The target is a PRC-barrel domain-containing protein from Actinomycetes, possibly represented here by a single domain.

Target sequence: MSYLMELWDYRPDVYDRGQSLDLVGYHVQATDGKIGSVDEATYEVGESYIIVDTGPWIFGKKVMLPAQVITSIDPQERYVHVARTKAEIKDSPEFDEARFKEPEYRASLGDYYGRFPR

Starting sequence of the 78-residue minibinder: SLERVLQQIQFAMNGYRHRYQKGRVEEEDLRVILSQLQNIQQRIRSGEIQSVEEAREQVNQIIRQFDAEQKRKRRAQQ

A model of the two together, with the target as the first chain:
Amino acid sequence: MSYLMELWDYRPDVYDRGQSLDLVGYHVQATDGKIGSVDEATYEVGESYIIVDTGPWIFGKKVMLPAQVITSIDPQERYVHVARTKAEIKDSPEFDEARFKEPEYRASLGDYYGRFPR
Amino acid sequence: SLERVLQQIQFAMNGYRHRYQKGRVEEEDLRVILSQLQNIQQRIRSGEIQSVEEAREQVNQIIRQFDAEQKRKRRAQQ
Repeated sequence: MSYLMELWDYRPDVYDRGQSLDLVGYHVQATDGKIGSVDEATYEVGESYIIVDTGPWIFGKKVMLPAQVITSIDPQERYVHVARTKAEIKDSPEFDEARFKEPEYRASLGDYYGRFPR
Repeated sequence: SLERVLQQIQFAMNGYRHRYQKGRVEEEDLRVILSQLQNIQQRIRSGEIQSVEEAREQVNQIIRQFDAEQKRKRRAQQ
């Protein structure tokens, strides 16, 4: 079973029918606090991710999270919960809006988040 | 597994429907993307597509093309 391919897929329980699935604007909650809001979410199979606008937390920065780190979505309160701490997200390979689609960035992010499967 | 790919396609379709409800996708564009993704689901269920890798490639070609077209439309409106 390829762990890295599963990292870039949404978890099966996120696929529930009837829930709102346009995550743009949802609040993103790490295990130990808020990290920002969803700026972009994608649906490519084996290549899905969200981009989070961190606002004042990491001033002027966005972060990319592979889809698998999302543990639950709350459409009523518009929350996305992720299985990582704020420190872990802050220490991830730096997101660069001009270069985030380059294969090297995705590989480095996959290596980083793949060290701590949940 | 192909069953998991079917679920992922349904998740994407629900996402595009929700974007339409929010006014981010036009009705005609929604009909096209749903028809294309439903076609892939039908071909998986019928056994025409038997490989997870092939299913992923075909789904992603559709999604990438659609998302690129939506991005071009947003730029033209700015």

The site consists mostly of loops. It combines the target's aromatic and aliphatic side chains, including Tyr10, Tyr15, Leu21, Tyr43 and Val45, with the acids Asp9, Asp22, Glu44 and Glu47. The binder meets it with helices 1 and 3 and the loop after helix 1. Each design adds one mutation to the running best, initially the starting sequence, and is compared with it. All structures and binding outcomes are computational estimates, and none has been measured.

The first design has methionine in place of Arg56, a helix 3 residue that rests against the target's Val45. Predicted binding is essentially unchanged, and the starting sequence remains the running best. Met56 also lies against Val45, which suggests that a flexible, uncharged chain can supply this contact about as well as arginine does.

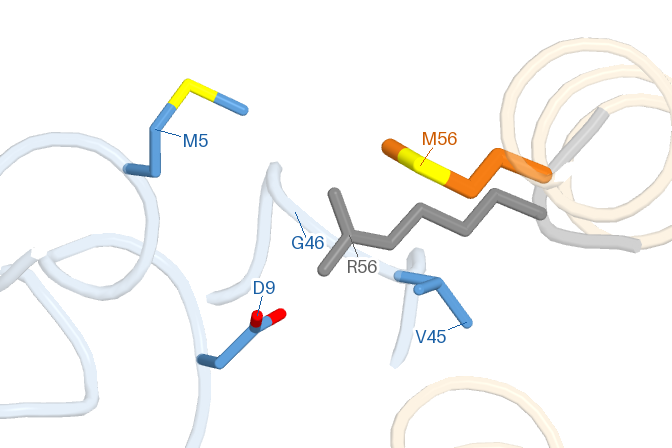
Methionine (orange) in place of Arg56 (gray), with the target's Met5, Asp9, Val45 and Gly46 in blue. These views use one predicted model apiece and draw its polar contacts as dashes; the description keeps to bonds found in a majority of the models.

On helix 1, aspartate is tried in place of His18, which touches the target's Ser20 and Asp22 and hydrogen-bonds to the Asp22 backbone. The mutation is predicted to boost binding and is carried forward. Asp18 keeps these contacts, and both it and the binder's Lys22 gain hydrogen bonds to Ser20. The added bonds may outweigh the cost of bringing a negative charge near Asp22.

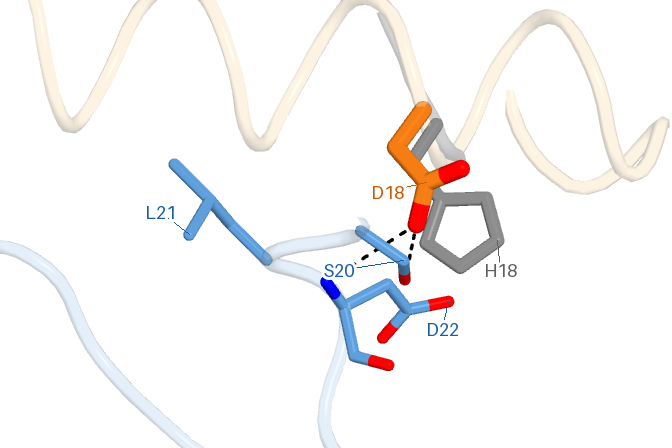
Aspartate in place of His18, with the target's Ser20, Leu21 and Asp22.

The next design puts asparagine in place of Lys22. The lysine forms a salt bridge with the target's Asp22 and hydrogen bonds to that residue's backbone and to Ser20, while lying near the target's Arg78. By the model, this design is more likely to bind, and it becomes the running best. Asn22 hydrogen-bonds to Asp22, although the bonds to Ser20 and a salt bridge from the binder's Lys71 to the target's Glu40 are lost. Less repulsion may explain the gain, since the positive charge near Arg78 is gone and the charge of the binder's Asp18 no longer sits close to Asp22.

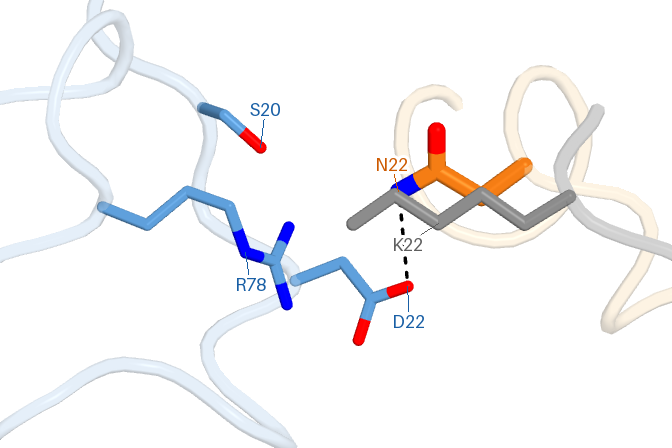
Asparagine in place of Lys22, with the target's Ser20, Asp22 and Arg78.

Valine then goes in place of Tyr16, whose ring reaches from helix 1 to the target's Tyr43. This is predicted to diminish binding sharply, so tyrosine stays. Val16 makes no lasting contact with the target, probably because it is too short to reach Tyr43.

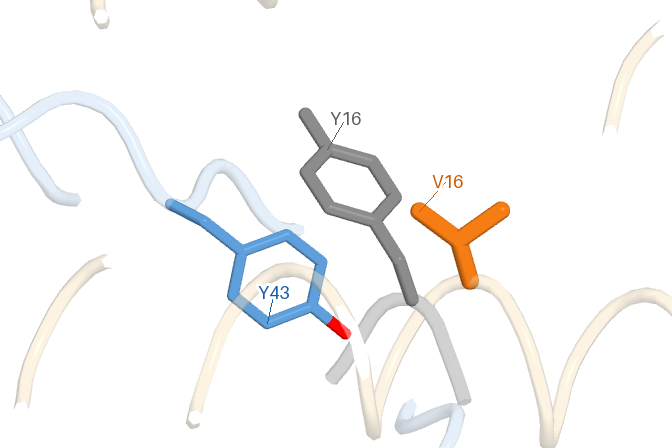
Valine in place of Tyr16, with the target's Tyr43.

Another helix 1 design carries arginine in place of Gln8, which in the running best touches only the target's Val45. The model rates it more likely to bind, and the mutation is kept. Arg8 lies along the target's Tyr15 and Val45, forms a salt bridge with Asp9, and hydrogen-bonds to Ser48 and the backbone of Tyr43 and Glu44. A long chain ending in a positive group with several hydrogen-bond donors appears well suited to this oxygen-rich region.

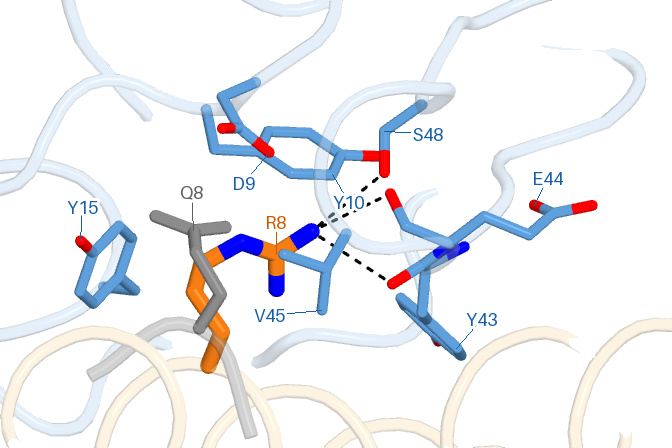
Arginine in place of Gln8, with target residues including Asp9, Tyr15, Val45 and Ser48.

Near the start of helix 1, glutamate is tested in place of Arg4, which has no persistent target contact in the running best. Predicted binding diminishes, and arginine is retained. Glu4 has no persistent partner either, so direct contacts do not explain the result, although a charge reversal may be unfavorable near so acidic a target.

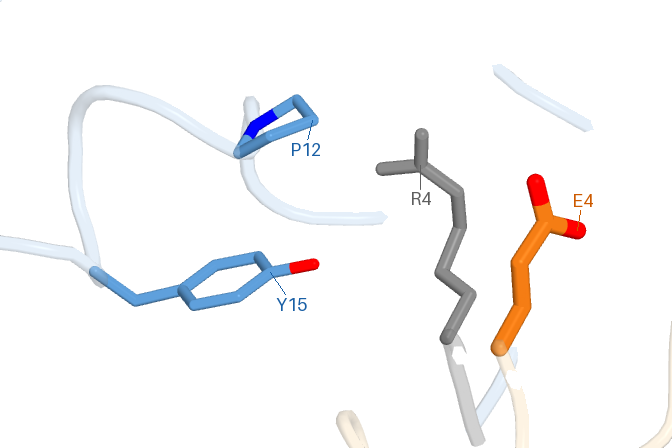
Glutamate in place of Arg4, with the target's Pro12 and Tyr15.

Valine is next placed in the middle of helix 1, in place of Gly15, which only grazes the target's Leu21, Asp22 and Tyr43. The design is far less likely to bind, by the model, and is set aside. Val15 contacts Leu21 and Tyr43, but Tyr43 loses its packing with the binder's Ala12 and Tyr16 and its hydrogen bond with Arg19. The branched side chain probably acts as a wedge where glycine lets the helix approach closely.

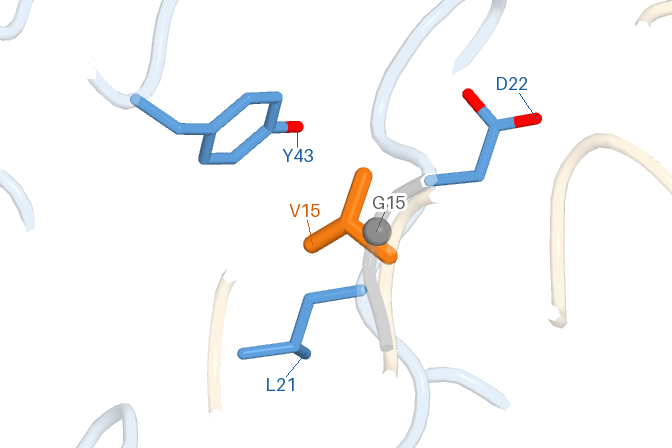
Valine in place of Gly15, with the target's Leu21, Asp22 and Tyr43.

Threonine in place of Arg8 changes the residue that pairs with the target's Asp9, touches Tyr15 and Val45, and hydrogen-bonds to Ser48 and the nearby backbone. The mutation is predicted to diminish binding greatly and is dropped. Thr8 still touches Tyr15 and Val45 but makes none of those polar interactions, presumably for lack of reach and charge. New contacts elsewhere, including a hydrogen bond from the binder's Gln7 to the target's Asp16, do not compensate.

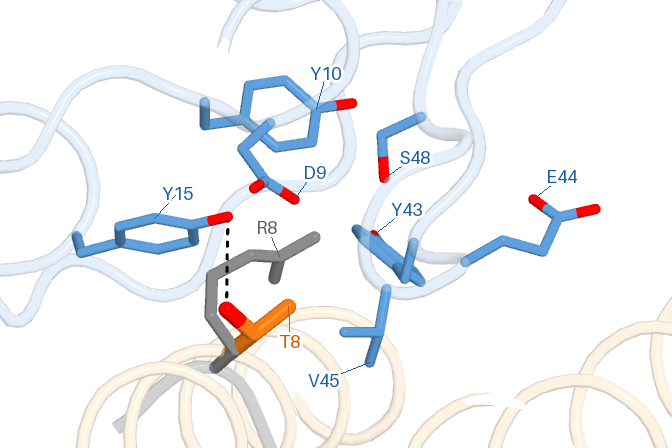
Threonine in place of Arg8, with target residues including Asp9, Tyr15, Val45 and Ser48.

On helix 3, tyrosine goes in place of Arg56, which now forms a salt bridge with the target's Glu47 as well as touching Val45. By the model, the result is much less likely to bind, and Arg56 stays. Tyr56 keeps only the Val45 contact. The lost salt bridge may matter, but uncharged methionine is tolerated in the starting sequence, so the bulky, rigid ring may also be responsible.

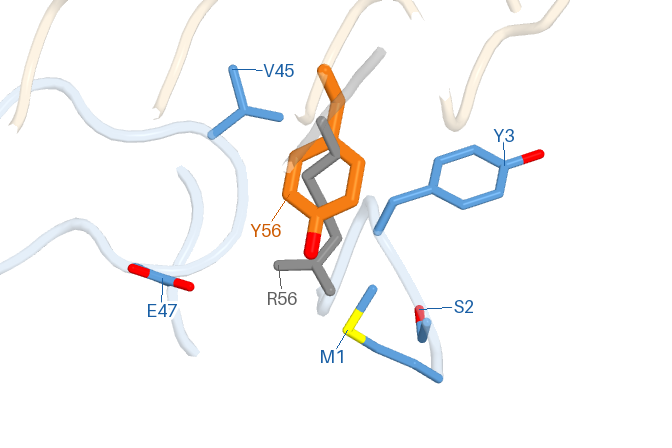
Tyrosine in place of Arg56, with target residues including Tyr3, Val45 and Glu47.

The following design has histidine in place of Arg19. This helix 1 arginine lies against the target's Asp22 and Tyr43 and hydrogen-bonds to Tyr43 and the Ala41 backbone. Binding is predicted to diminish, leaving the running best unchanged. His19 keeps the Asp22 contact and the bond to Tyr43, but loses the Tyr43 packing and the bond to Ala41. The shorter side chain seems unable to span all these partners.

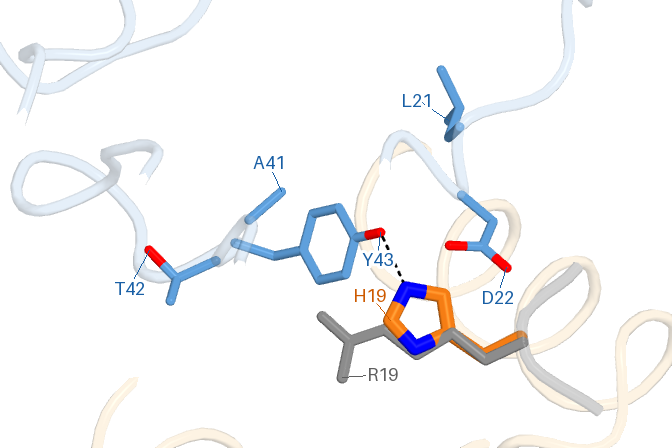
Histidine in place of Arg19, with target residues including Asp22, Ala41 and Tyr43.

Arginine is then tried in place of Phe11, a helix 1 residue set among the target's Tyr10, Tyr15, Leu21 and Tyr43. The model finds this design less likely to bind, and it is not kept. Of those partners Arg11 retains only Tyr15, adding a salt bridge to the target's Asp16. The binder shifts, and its Arg8 and Ala12 lose contacts. An aromatic ring probably fits this largely nonpolar cluster better than a charged group does.

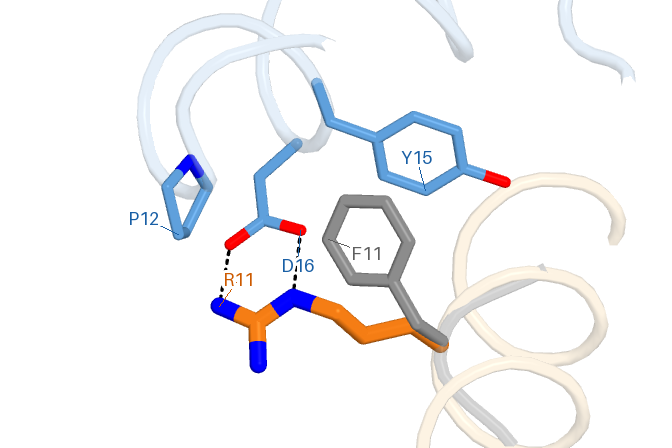
Arginine in place of Phe11, with the earlier binder laid onto the new pose beside the target's Pro12, Tyr15 and Asp16.

With glutamine in place of Arg4, a neutral side chain replaces one that has no stable target partner. This mutation is predicted to diminish binding and is discarded. Gln4 likewise finds no partner, while the binder's Arg8 settles against the target's Asp9 and loses its bond to the Tyr43 backbone. The contacts give no clear cause, but the glutamine and glutamate results together suggest that positive charge helps here at longer range.

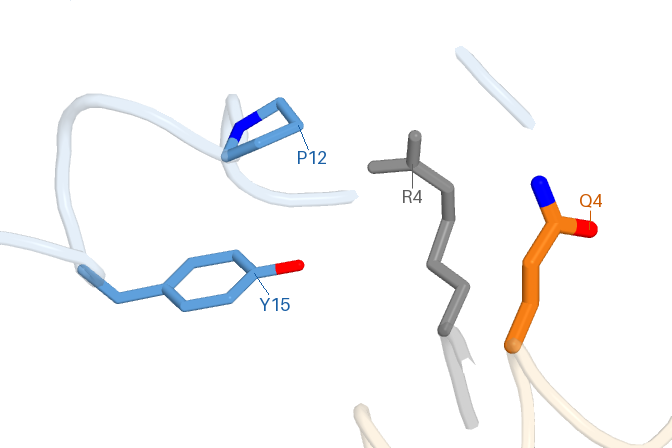
Glutamine in place of Arg4, with the target's Pro12 and Tyr15.

A further design introduces tyrosine in place of Ile63, which sits on helix 3 against the target's Tyr43 and Glu44. It is far less likely to bind, by the model, so isoleucine remains. Tyr63 touches the same residues, but the binder's Phe11 loses contact with the target's Leu21, and its Arg19 no longer hydrogen-bonds to Tyr43. The larger ring may disturb the fit of the neighboring helix.

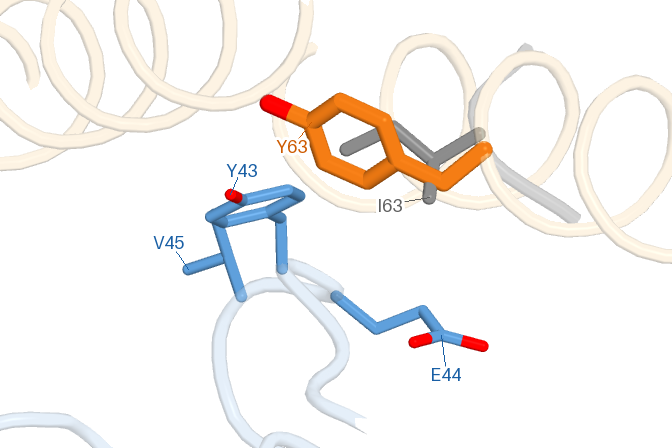
Tyrosine in place of Ile63, with the target's Tyr43, Glu44 and Val45.

One helical turn away, arginine goes in place of Asn60, which contacts the target's Glu44 and Val45 and hydrogen-bonds to the Val45 backbone. Predicted binding is greatly diminished, and the mutation is rejected. The model cannot place this binder reliably, so no new contacts can be assigned. A compact amide may fit against the target backbone where a long side chain cannot.

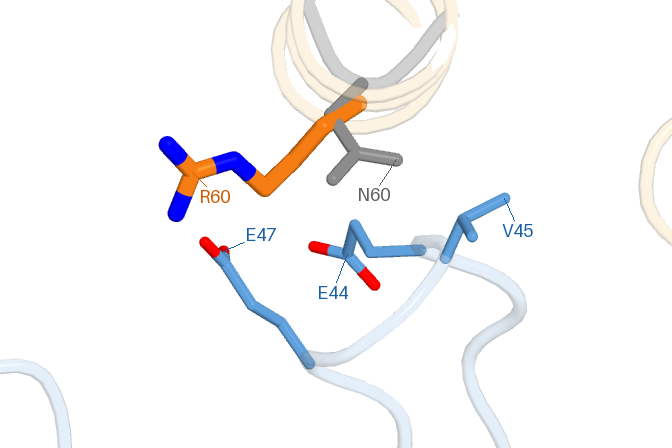
Arginine in place of Asn60, with the variant laid onto the earlier design's pose beside the target's Glu44, Val45 and Glu47.

Histidine is tested in place of Arg8, the residue linking the target's Asp9 and Tyr15 with the loop from Tyr43 to Ser48. The model makes this design much less likely to bind, and Arg8 is retained. His8 hydrogen-bonds to Tyr15 and touches Val45, but lacks the salt bridge and the bonds to the loop. As with threonine, a shorter and mostly neutral side chain seems a poor substitute.

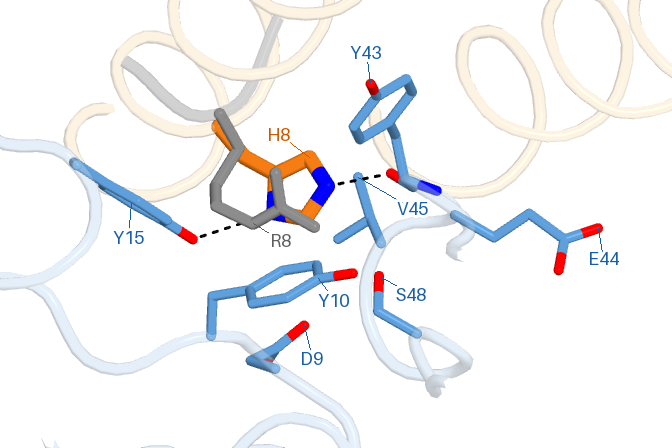
Histidine in place of Arg8, with target residues including Asp9, Tyr15, Val45 and Ser48.

Alanine in place of Val59 trims a helix 3 residue that only brushes the target's Val45. The mutation is predicted to boost binding and joins the running best. Ala59 has no lasting target contact. The binder's Arg8 now rests against the target's Asp9 but loses its bonds to Ser48 and the Tyr43 backbone, and the binder's Asp18 no longer lies against the target's Asp22. These changes do not account for the gain, though a smaller side chain might let the helices settle more favorably.

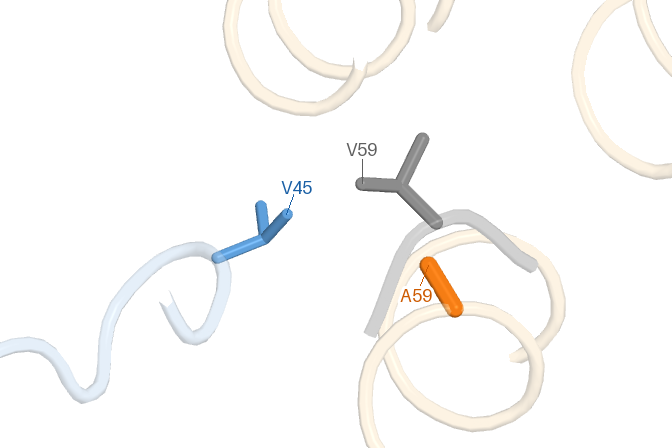
Alanine in place of Val59, with the target's Val45.

Asparagine then goes in place of Asp18, which at this stage hydrogen-bonds to the backbone of the target's Leu21. By the model, the design is far less likely to bind, so aspartate stays. Asn18 merely skims the target's loop from Gln19 to Asp22. Since the two side chains are similar in size, the likely difference is that a carboxylate accepts a backbone hydrogen bond more strongly than an amide.

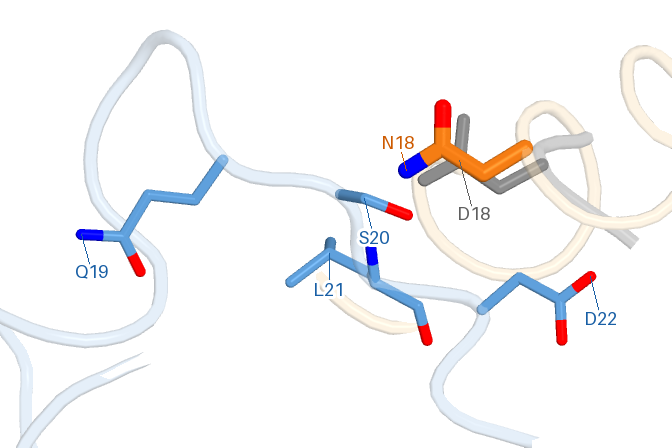
Asparagine in place of Asp18, with the target's Gln19, Ser20, Leu21 and Asp22.

Leucine in place of Ile63 moves the branch point of the side chain that meets the target's Tyr43 and Glu44. This is predicted to diminish binding sharply and is not adopted. Leu63 touches both residues, while the binder's Arg8 trades its packing against the target's Asp9 for bonds to Ser48 and the Tyr43 backbone. The contacts leave the loss unexplained, but alongside the tyrosine result it suggests that isoleucine's particular shape matters.

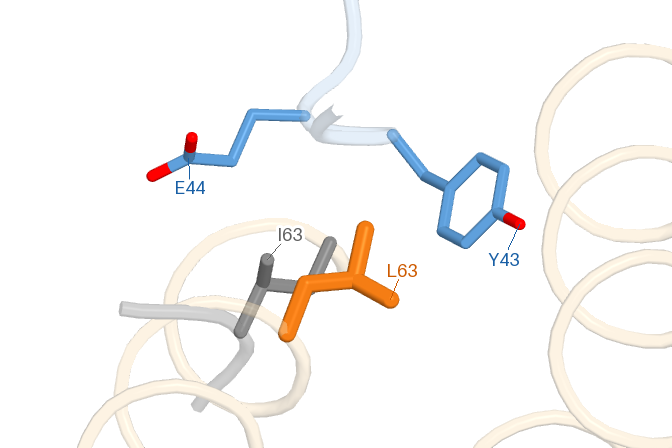
Leucine in place of Ile63, with the target's Tyr43 and Glu44.

The best design overall carries arginine in place of Gln8, aspartate in place of His18, asparagine in place of Lys22 and alanine in place of Val59. Its interface is modelled with confidence, and it is predicted to be far more likely to bind than the starting design.

Final sequence: SLERVLQRIQFAMNGYRDRYQNGRVEEEDLRVILSQLQNIQQRIRSGEIQSVEEAREQANQIIRQFDAEQKRKRRAQQ

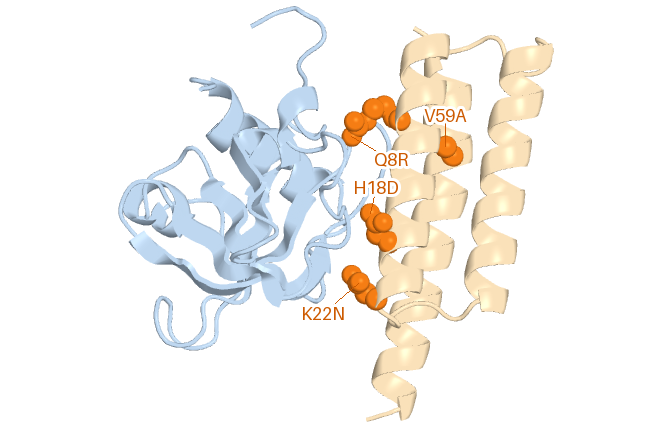
The whole final complex, with the target in pale blue, the binder in pale orange and the side chains that differ from the start as orange spheres.

The predictions favor a binder that fits closely around the target's Tyr43 and the neighboring nonpolar residues. On the binder, this means aromatic rings at positions 11 and 16, glycine at 15 to leave room, and isoleucine at 63. Helix 3 also fares better with a small alanine at 59 and a flexible chain at 56.

Around that core, the predictions favor polar side chains matched to the target's acids and exposed backbone. The binder's Arg8 and Arg4 both form salt bridges with the target's Asp9 in the final design. Aspartate at binder position 18, arginine at 19 and asparagine at 60 hydrogen-bond to the target backbone at Leu21, Ala41 and Val45, respectively. Positive charge is not preferred everywhere, since neutral asparagine does better than lysine at 22, near the target's Arg78. The changes to avoid are added bulk at 15, 60 or 63, tyrosine at 56, shorter side chains at 8, 16 or 19, arginine at 11, and loss of the positive charge at 4. Even close substitutes, asparagine at 18 and leucine at 63, are predicted to diminish binding greatly.